Target, an HTH arsR-type domain-containing protein from Pseudomonadota: MDEIHAVSALSALAQTSRLQVFRLLVRNGPAGLAAGDIAQKLAIPHNTLSTHLAILTRAGLLDSTRFGRSIVYRIDPEGIQQLLNHLIQDCCNGKPELCGPLLSSPSARRRTATT

Starting nanobody, numbered sequentially along its chain: QVQLQESGGGLVQAGGSLRLSCAASGRTDGLNAMGWFRQAPGKEREFVTAIFLLSGHTNYADSVKGRFTISRDNAKNTAYLQMNSLKPEDTAVYYCAGVVRYKGPYSYDKYYWGQGTQVTVSS

Here is the predicted structure of the unmutated complex.
Amino acid sequence: MDEIHAVSALSALAQTSRLQVFRLLVRNGPAGLAAGDIAQKLAIPHNTLSTHLAILTRAGLLDSTRFGRSIVYRIDPEGIQQLLNHLIQDCCNGKPELCGPLLSSPSARRRTATT
Amino acid sequence: QVQLQESGGGLVQAGGSLRLSCAASGRTDGLNAMGWFRQAPGKEREFVTAIFLLSGHTNYADSVKGRFTISRDNAKNTAYLQMNSLKPEDTAVYYCAGVVRYKGPYSYDKYYWGQGTQVTVSS
Repeated sequence: MDEIHAVSALSALAQTSRLQVFRLLVRNGPAGLAAGDIAQKLAIPHNTLSTHLAILTRAGLLDSTRFGRSIVYRIDPEGIQQLLNHLIQDCCNGKPELCGPLLSSPSARRRTATT
Repeated sequence: QVQLQESGGGLVQAGGSLRLSCAASGRTDGLNAMGWFRQAPGKEREFVTAIFLLSGHTNYADSVKGRFTISRDNAKNTAYLQMNSLKPEDTAVYYCAGVVRYKGPYSYDKYYWGQGTQVTVSS
């Protein structure tokens, strides 16, 4: 991922509704959600959401599948990995071992609550 | 690369029911959704229903809502269409479709089509 694409991805996340959409799809997992379900869950108008989804998809953060009139959106793990790698490449003056704790964030392994 | 084998269909009186099946084979790793389109004589092919295989999300054309139900058996890579309260207007060739997402420099969706199954609803 080059600097232009990294700036595009960061800019796509730098808006409240787009960050909420992204976080919802992270929590939902690889199966994804239809655009209508996203709009309902976040109480975002459909036309506004469509613009946000296009921005996030063009930035490489989402992937989608269209069938008929439905589009199901999901996280694009490759796009996210490329962004994270760009942000921390050459980390710690070229000593990746000093950045190991950042790569193993405890929040990324959040525990599921017991019922 | 993906082959779709359809079954079911036939002739039924108005108000009756039919069940269609569509089994996917071949390279199905990227098969994300399955569904049906239909084409009546002299008309363009139109969307009927879809199911997204991972999420279970379904969508129906307005003309079939409440009468048709799509389902899947992911272990068999098979979609099913239960058609109830059939009307003469439902008479068409029903085509199963599957969509595969191909990832690469340019990601794209590719549709695969079954051979079509005739459904005829007599008045």

All structures and binding effects below came from computation, not measurement.

## Variant 1: N32A

Binding after N32A was predicted to be about unchanged. In CDR1, N32 had packed against the target's T65 and hydrogen-bonded to it. Alanine kept only the packing, which suggested that the bond contributed little. The starting design remained the baseline.

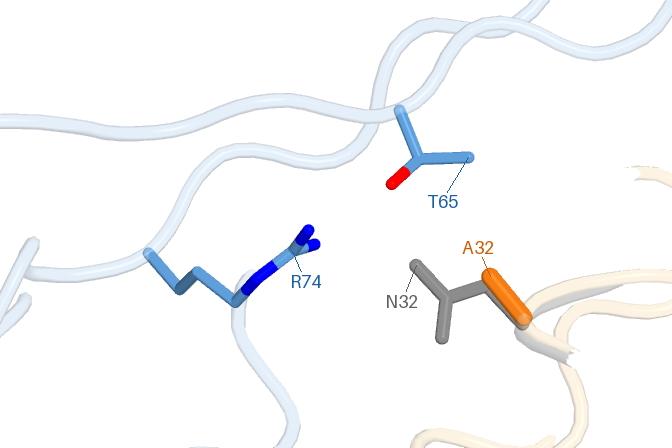
N32A near the target's T65 and R74, with the old side chain gray, the new one orange and target residues blue. Here and below, any dashes link polar atoms that lie close in one sampled model; a bond that most other predictions lack is treated as absent in the text.

## Variant 2: A33W

The predicted outcome of A33W was a large loss. A33, in CDR1, had rested against the target's F67, as had several other binder residues. The variant could not be placed on the target with confidence, probably because tryptophan was too bulky for that crowded site. It was dropped.

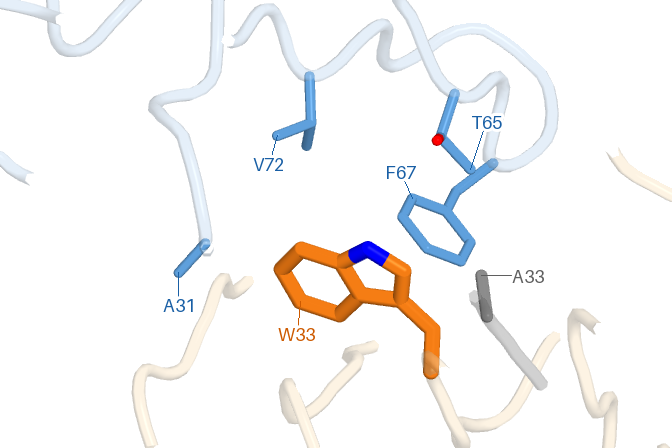
A33W with the target's A31, T65, F67 and V72.

## Variant 3: L54E/Y111S

L54E/Y111S came out far behind the baseline in predicted binding. L54 in CDR2 had packed against the target's A31, while Y111 in CDR3 had touched the target's F67 and hydrogen-bonded to the R66 backbone. No reliable complex emerged. A carboxylate beside A31 or too small a side chain beside F67 could have been responsible, and neither substitution was kept.

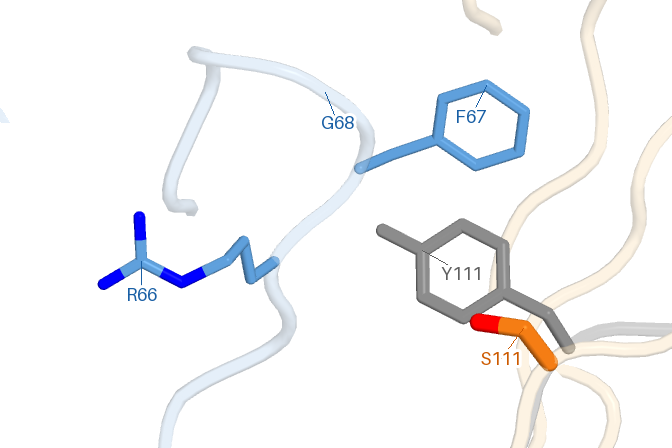
Y111S with the target's R66, F67 and G68.

## Variant 4: V99A/Y111E

Modelled binding improved after V99A/Y111E. Both CDR3 positions still packed against the target's F67, although 111 gave up its hydrogen bond to the R66 backbone. The binder's framework residue F47 also exchanged contact with F67 for contact with the target's R69. Smaller side chains may have let F67 settle better, and glutamate may have suited the nearby arginines, though no new salt bridge appeared. The credit could not be divided, and both substitutions entered the baseline.

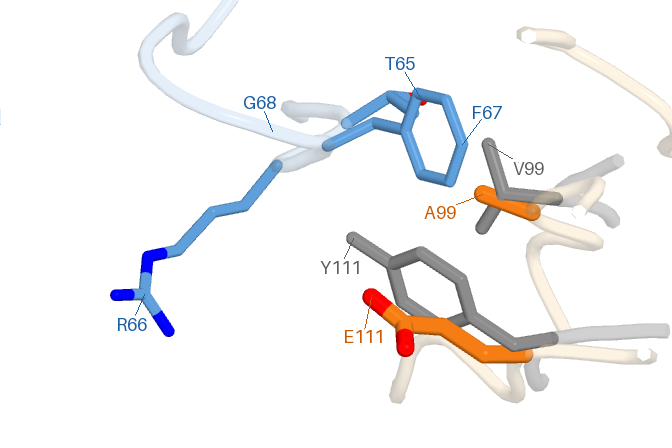
V99A/Y111E with the target's T65, R66, F67 and G68.

## Variant 5: K103R/E111D

For K103R/E111D, the computed result was a large loss, with no dependable binding pose. K103 in CDR3 had formed salt bridges with the target's D63 and D76, and E111 had lain against the target's F67. Both charges were preserved, so the problem probably lay in shape or reach: arginine has a broader tip than lysine, and aspartate is shorter than glutamate. The pair was discarded.

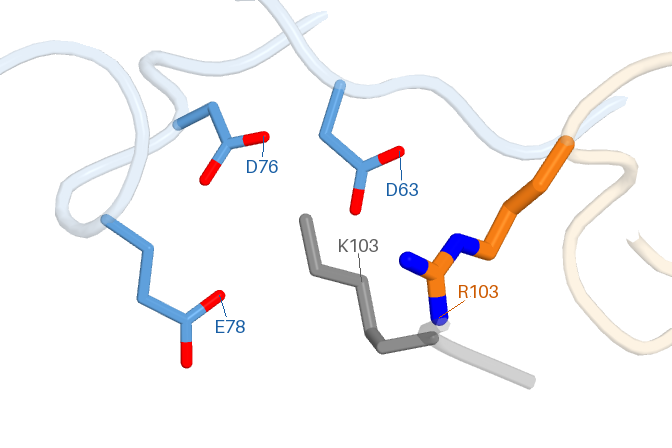
K103R overlaid on the baseline pose, with the target's D63, D76 and E78.

## Variant 6: L54K

L54K was predicted to finish about level with the baseline. Lysine packed against the target's loop residue A31 as leucine had, presumably using its hydrocarbon stem while the charge stayed in solvent. The baseline kept L54.

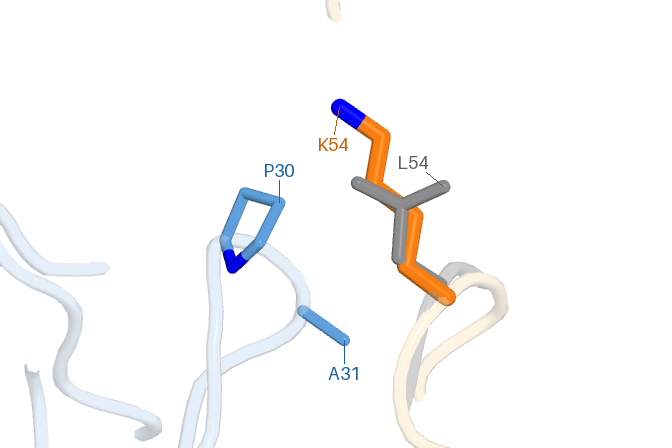
L54K beside the target's P30 and A31.

## Variant 7: F52Y/S55T

Predicted binding fell sharply after F52Y/S55T. In CDR2, F52 had lain across the target's T65, F67, S70 and V72, and S55 had touched the target's A31. The variant had no convincing pose and was set aside. Either the added hydroxyl at 52 or the added methyl at 55 might have crowded a close fit.

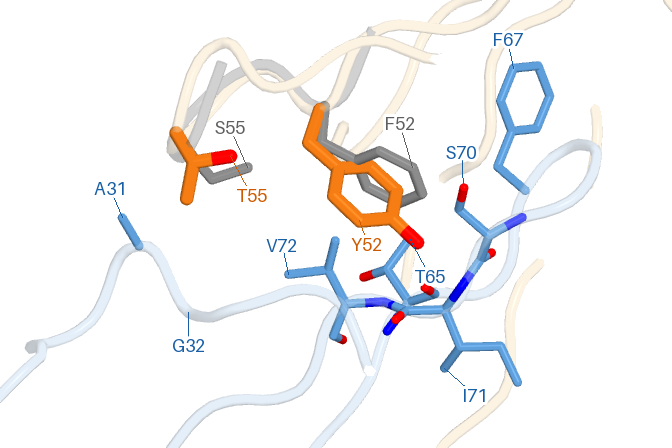
F52Y/S55T overlaid on the baseline pose, with the target's A31, G32, T65, F67, S70, I71 and V72.

## Variant 8: F52I

The modelled effect of F52I was a large loss, and the binder's placement became uncertain. Isoleucine preserved the nonpolar character, but its shorter, branched side chain probably could not cover the target's strand surface from T65 and F67 to S70 and V72 as the flat ring had. F52 stayed.

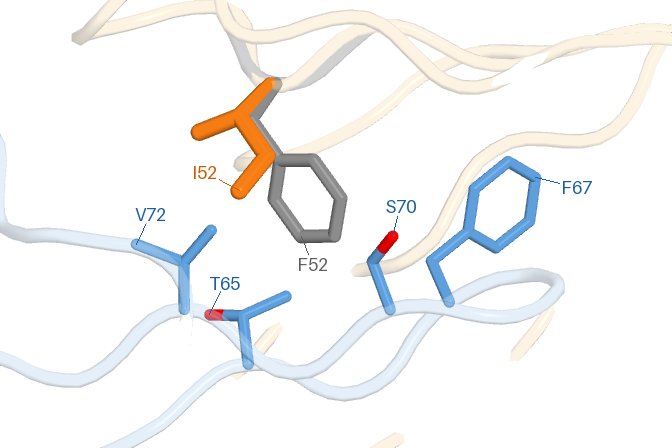
F52I overlaid on the baseline pose, with the target's T65, F67, S70 and V72.

## Variant 9: D109I

D109I fell behind the baseline in predicted binding and was not kept. Isoleucine at this CDR3 position still packed against the target's T65 but could not replace aspartate's hydrogen bond to the R66 backbone. The binder's R101 gained packing against the target's D63 while losing its bond to the S64 backbone, and the binder's K103 lost its salt bridge to D63. D109 therefore seemed to help position this stretch of CDR3.

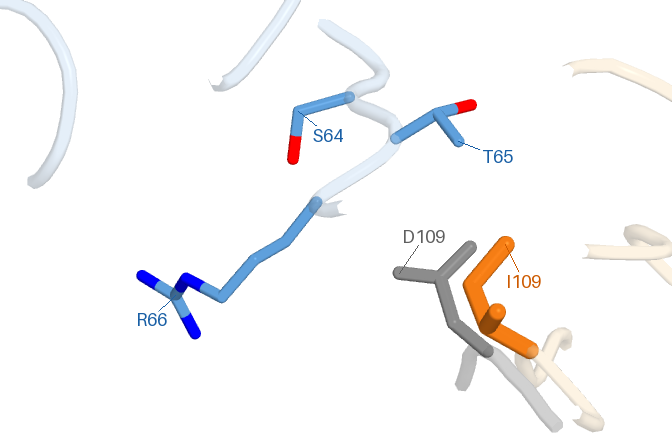
D109I with the target's S64, T65 and R66.

## Variant 10: D109E/E111Q

Binding after D109E/E111Q was computed to be much weaker. E109 retained the packing on the target's T65 and the bond to the R66 backbone, but Q111 only grazed R66 and F67. The binder's R101 lost its bond to the target's S64 backbone, along with its unfavorable closeness to the target's R74. Extra length at 109 or the missing charge at 111 may have shifted the loop. The baseline was retained.

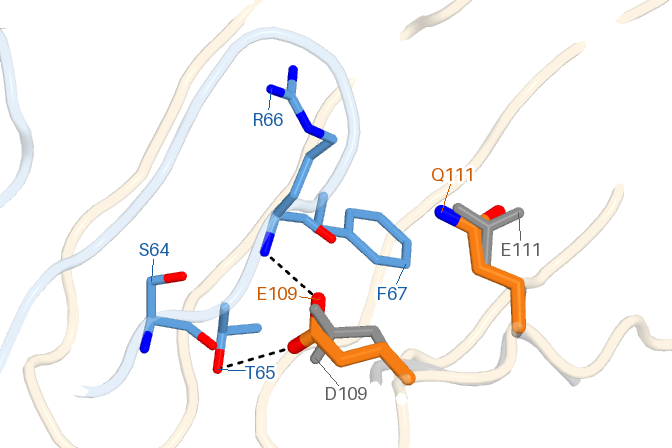
D109E/E111Q with the target's S64, T65, R66 and F67.

## Variant 11: D109Y/E111M

The predicted outcome of D109Y/E111M was a large loss. Y109 gave up the bond to the target's R66 backbone, but hydrogen-bonded to D63, T65, R74 and the S64 backbone and packed against S64 and T65. M111 stayed against the target's F67, and the binder's F47 switched from R69 back to F67.

The binder's R101 lost its bond to the target's S64 but gained packing on D63 and a salt bridge to D76, while the binder's K103 lost its bridge to D63. Tyrosine may have competed with these basic residues, or removing both acids may have been costly. The new contacts evidently did not compensate, and the pair was dropped.

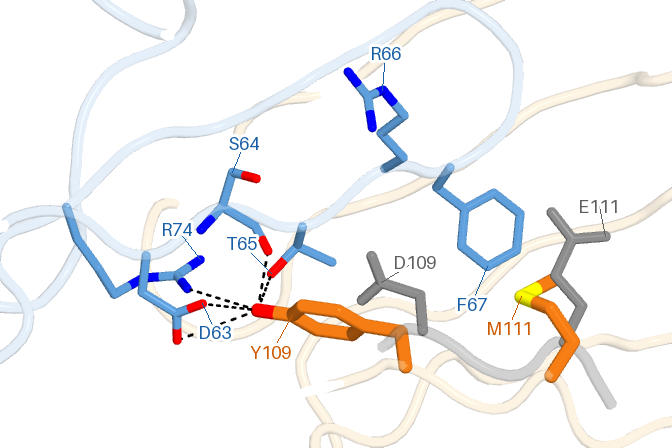
D109Y/E111M with the target's D63, S64, T65, R66, F67 and R74.

## Variant 12: F52Y/L54F

F52Y/L54F landed far behind the baseline in the predictions, without a trustworthy pose, and was not adopted. It enlarged both the CDR2 ring lying by the target's F67 and V72 and the side chain touching the target's A31. F52Y was shared with variant 7, which cast suspicion on the hydroxyl, although it was never tried alone.

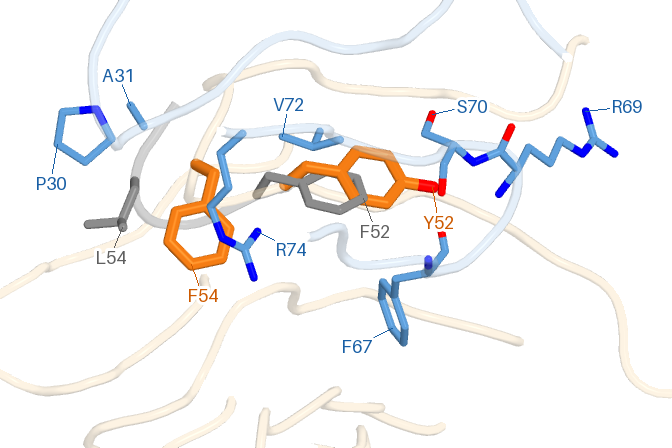
F52Y/L54F overlaid on the baseline pose, with the target's P30, A31, F67, R69, S70, V72 and R74.

## Variant 13: N59H

Modelled binding dropped steeply after N59H. N59 in CDR2 had hydrogen-bonded to the target's S70, and the variant yielded no well-defined complex. Histidine can also form hydrogen bonds, but its larger ring probably could not match the amide's geometry here. N59 stayed.

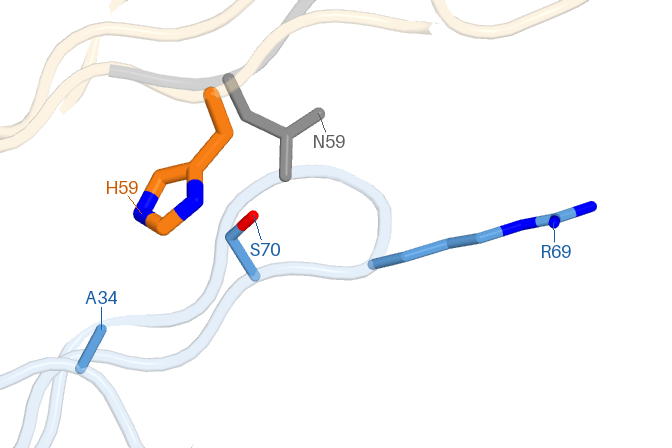
N59H with the target's A34, R69 and S70.

## Variant 14: M34L

M34L made essentially no difference to predicted binding. Both methionine and leucine at this CDR1 position only brushed the target's F67. This side chain usually points into the nanobody core, which could explain the tolerance. The baseline kept M34.

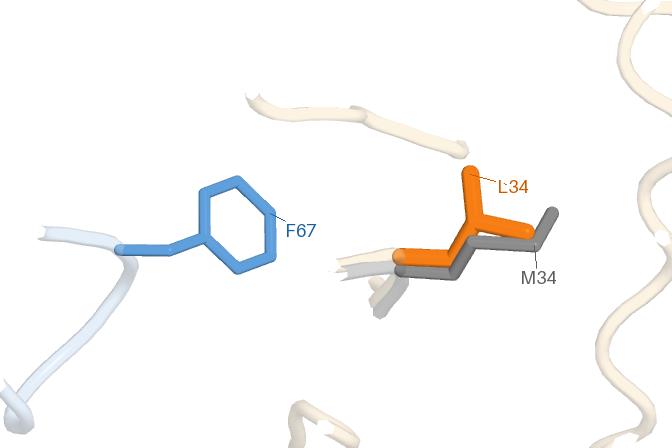
M34L near the target's F67.

## Variant 15: R101H/D109Y

R101H/D109Y came out about even with the baseline in computed binding and was not carried forward. R101 in CDR3 had formed a salt bridge with the target's D63 and a bond to the S64 backbone, while sitting near the like-charged R74. H101 instead packed against D63 and hydrogen-bonded to it. Y109 kept the bond to the target's R66 backbone but not the T65 packing. The binder's K103 lost its bridge to D63, and E111 lost contact with the target's F67.

Relief of the repulsion from R74 may have offset these losses. Unlike variant 11, this one accommodated Y109, suggesting that its effect depended on the residues at 101 and 111.

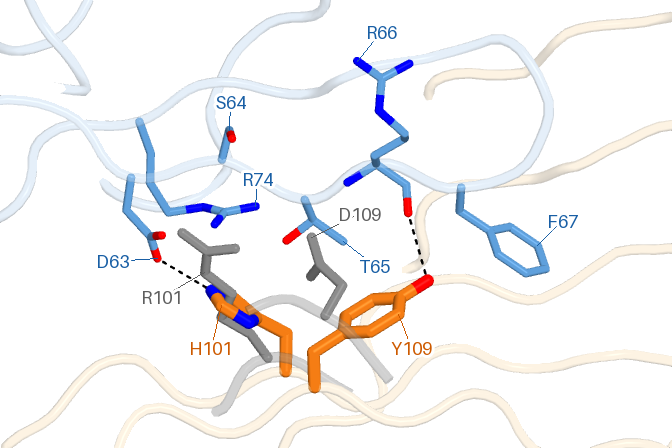
R101H/D109Y with the target's D63, S64, T65, R66, F67 and R74.

## Variant 16: L54H/G98D

Binding after L54H/G98D was predicted to be far weaker, and no pose could be assigned reliably. L54 had packed against the target's A31, while G98 in CDR3 had only skimmed the target's F67. Since 54 had accepted lysine, a partly buried charge replacing glycine was the likelier problem, but histidine could not be cleared. Both were discarded.

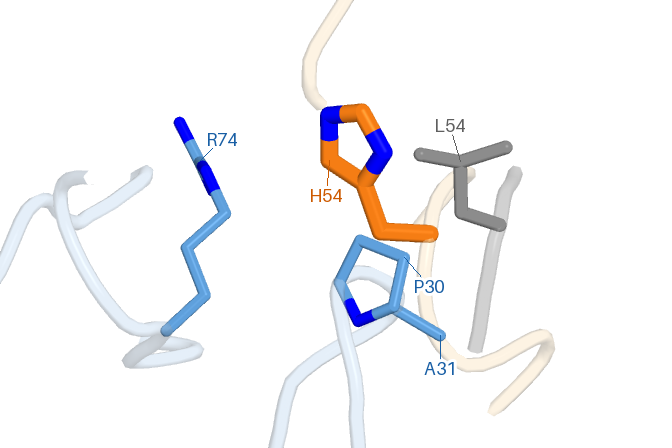
L54H overlaid on the baseline pose, with the target's P30, A31 and R74.

## Variant 17: P105R

The predicted outcome of P105R was an improvement, and it joined the baseline. Neither proline nor arginine at this CDR3 position made lasting contact with the target, so direct contacts did not explain the gain. Removing proline's backbone constraint might have helped the loop settle.

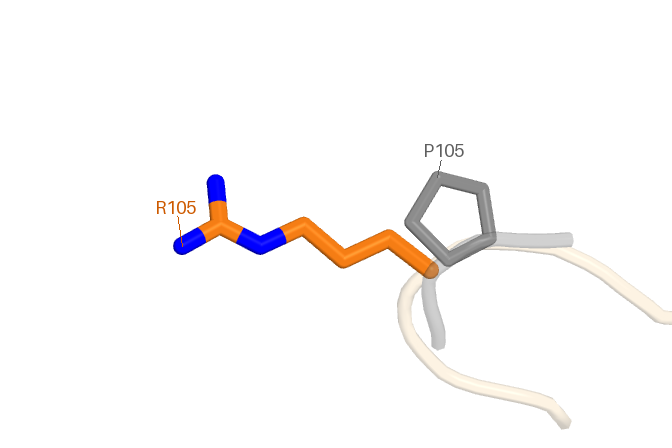
P105R, with no target residue near enough to be drawn.

## What the predictions favored

The best design carried V99A/Y111E/P105R. It had a confidently modelled interface and was predicted to bind far better than the starting nanobody.

Final sequence: QVQLQESGGGLVQAGGSLRLSCAASGRTDGLNAMGWFRQAPGKEREFVTAIFLLSGHTNYADSVKGRFTISRDNAKNTAYLQMNSLKPEDTAVYYCAGAVRYKGRYSYDKEYWGQGTQVTVSS

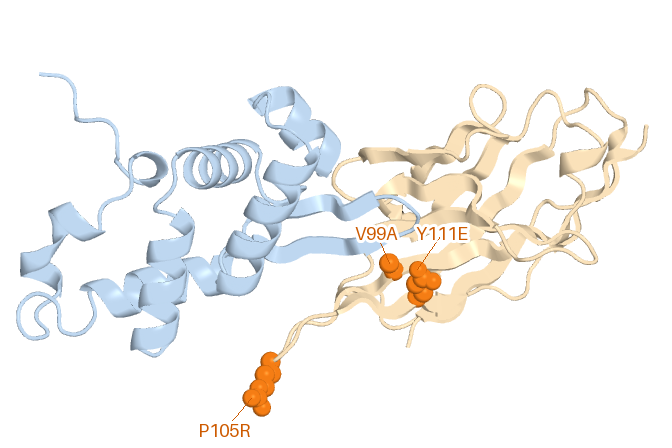
The final complex, with the target pale blue, the binder pale orange and side chains that differ from the start as orange spheres.

The predictions favored a close fit around the target's F67, provided by small binder residues (A33, A50, A97 and A99), the rings of F37 and F52, and E111. Next to it, the binder's F47 covered the target's G68 and R69, while N59 and H57 hydrogen-bonded to the target's S70. Phenylalanine at 52 and asparagine at 59 looked particularly worth preserving.

Along the target's strand, the models favored a hydrogen-bonding side chain at binder position 109 for the R66 backbone, with basic R101 and K103 facing the target's acidic D63 and D76. Histidine at 101 was tolerated alongside Y109. Glutamate was the best-supported choice at 111, though it was only ever changed together with another position. Binder positions 32, 34 and 54 allowed some variation.

The clearest things to avoid were tryptophan-sized bulk at 33, isoleucine at 52 or 109, and histidine at 59. Tyrosine at 52 and aspartate at 98 were suspect but never isolated. Preserving charge or adding hydrogen bonds was not enough to ensure better predicted binding.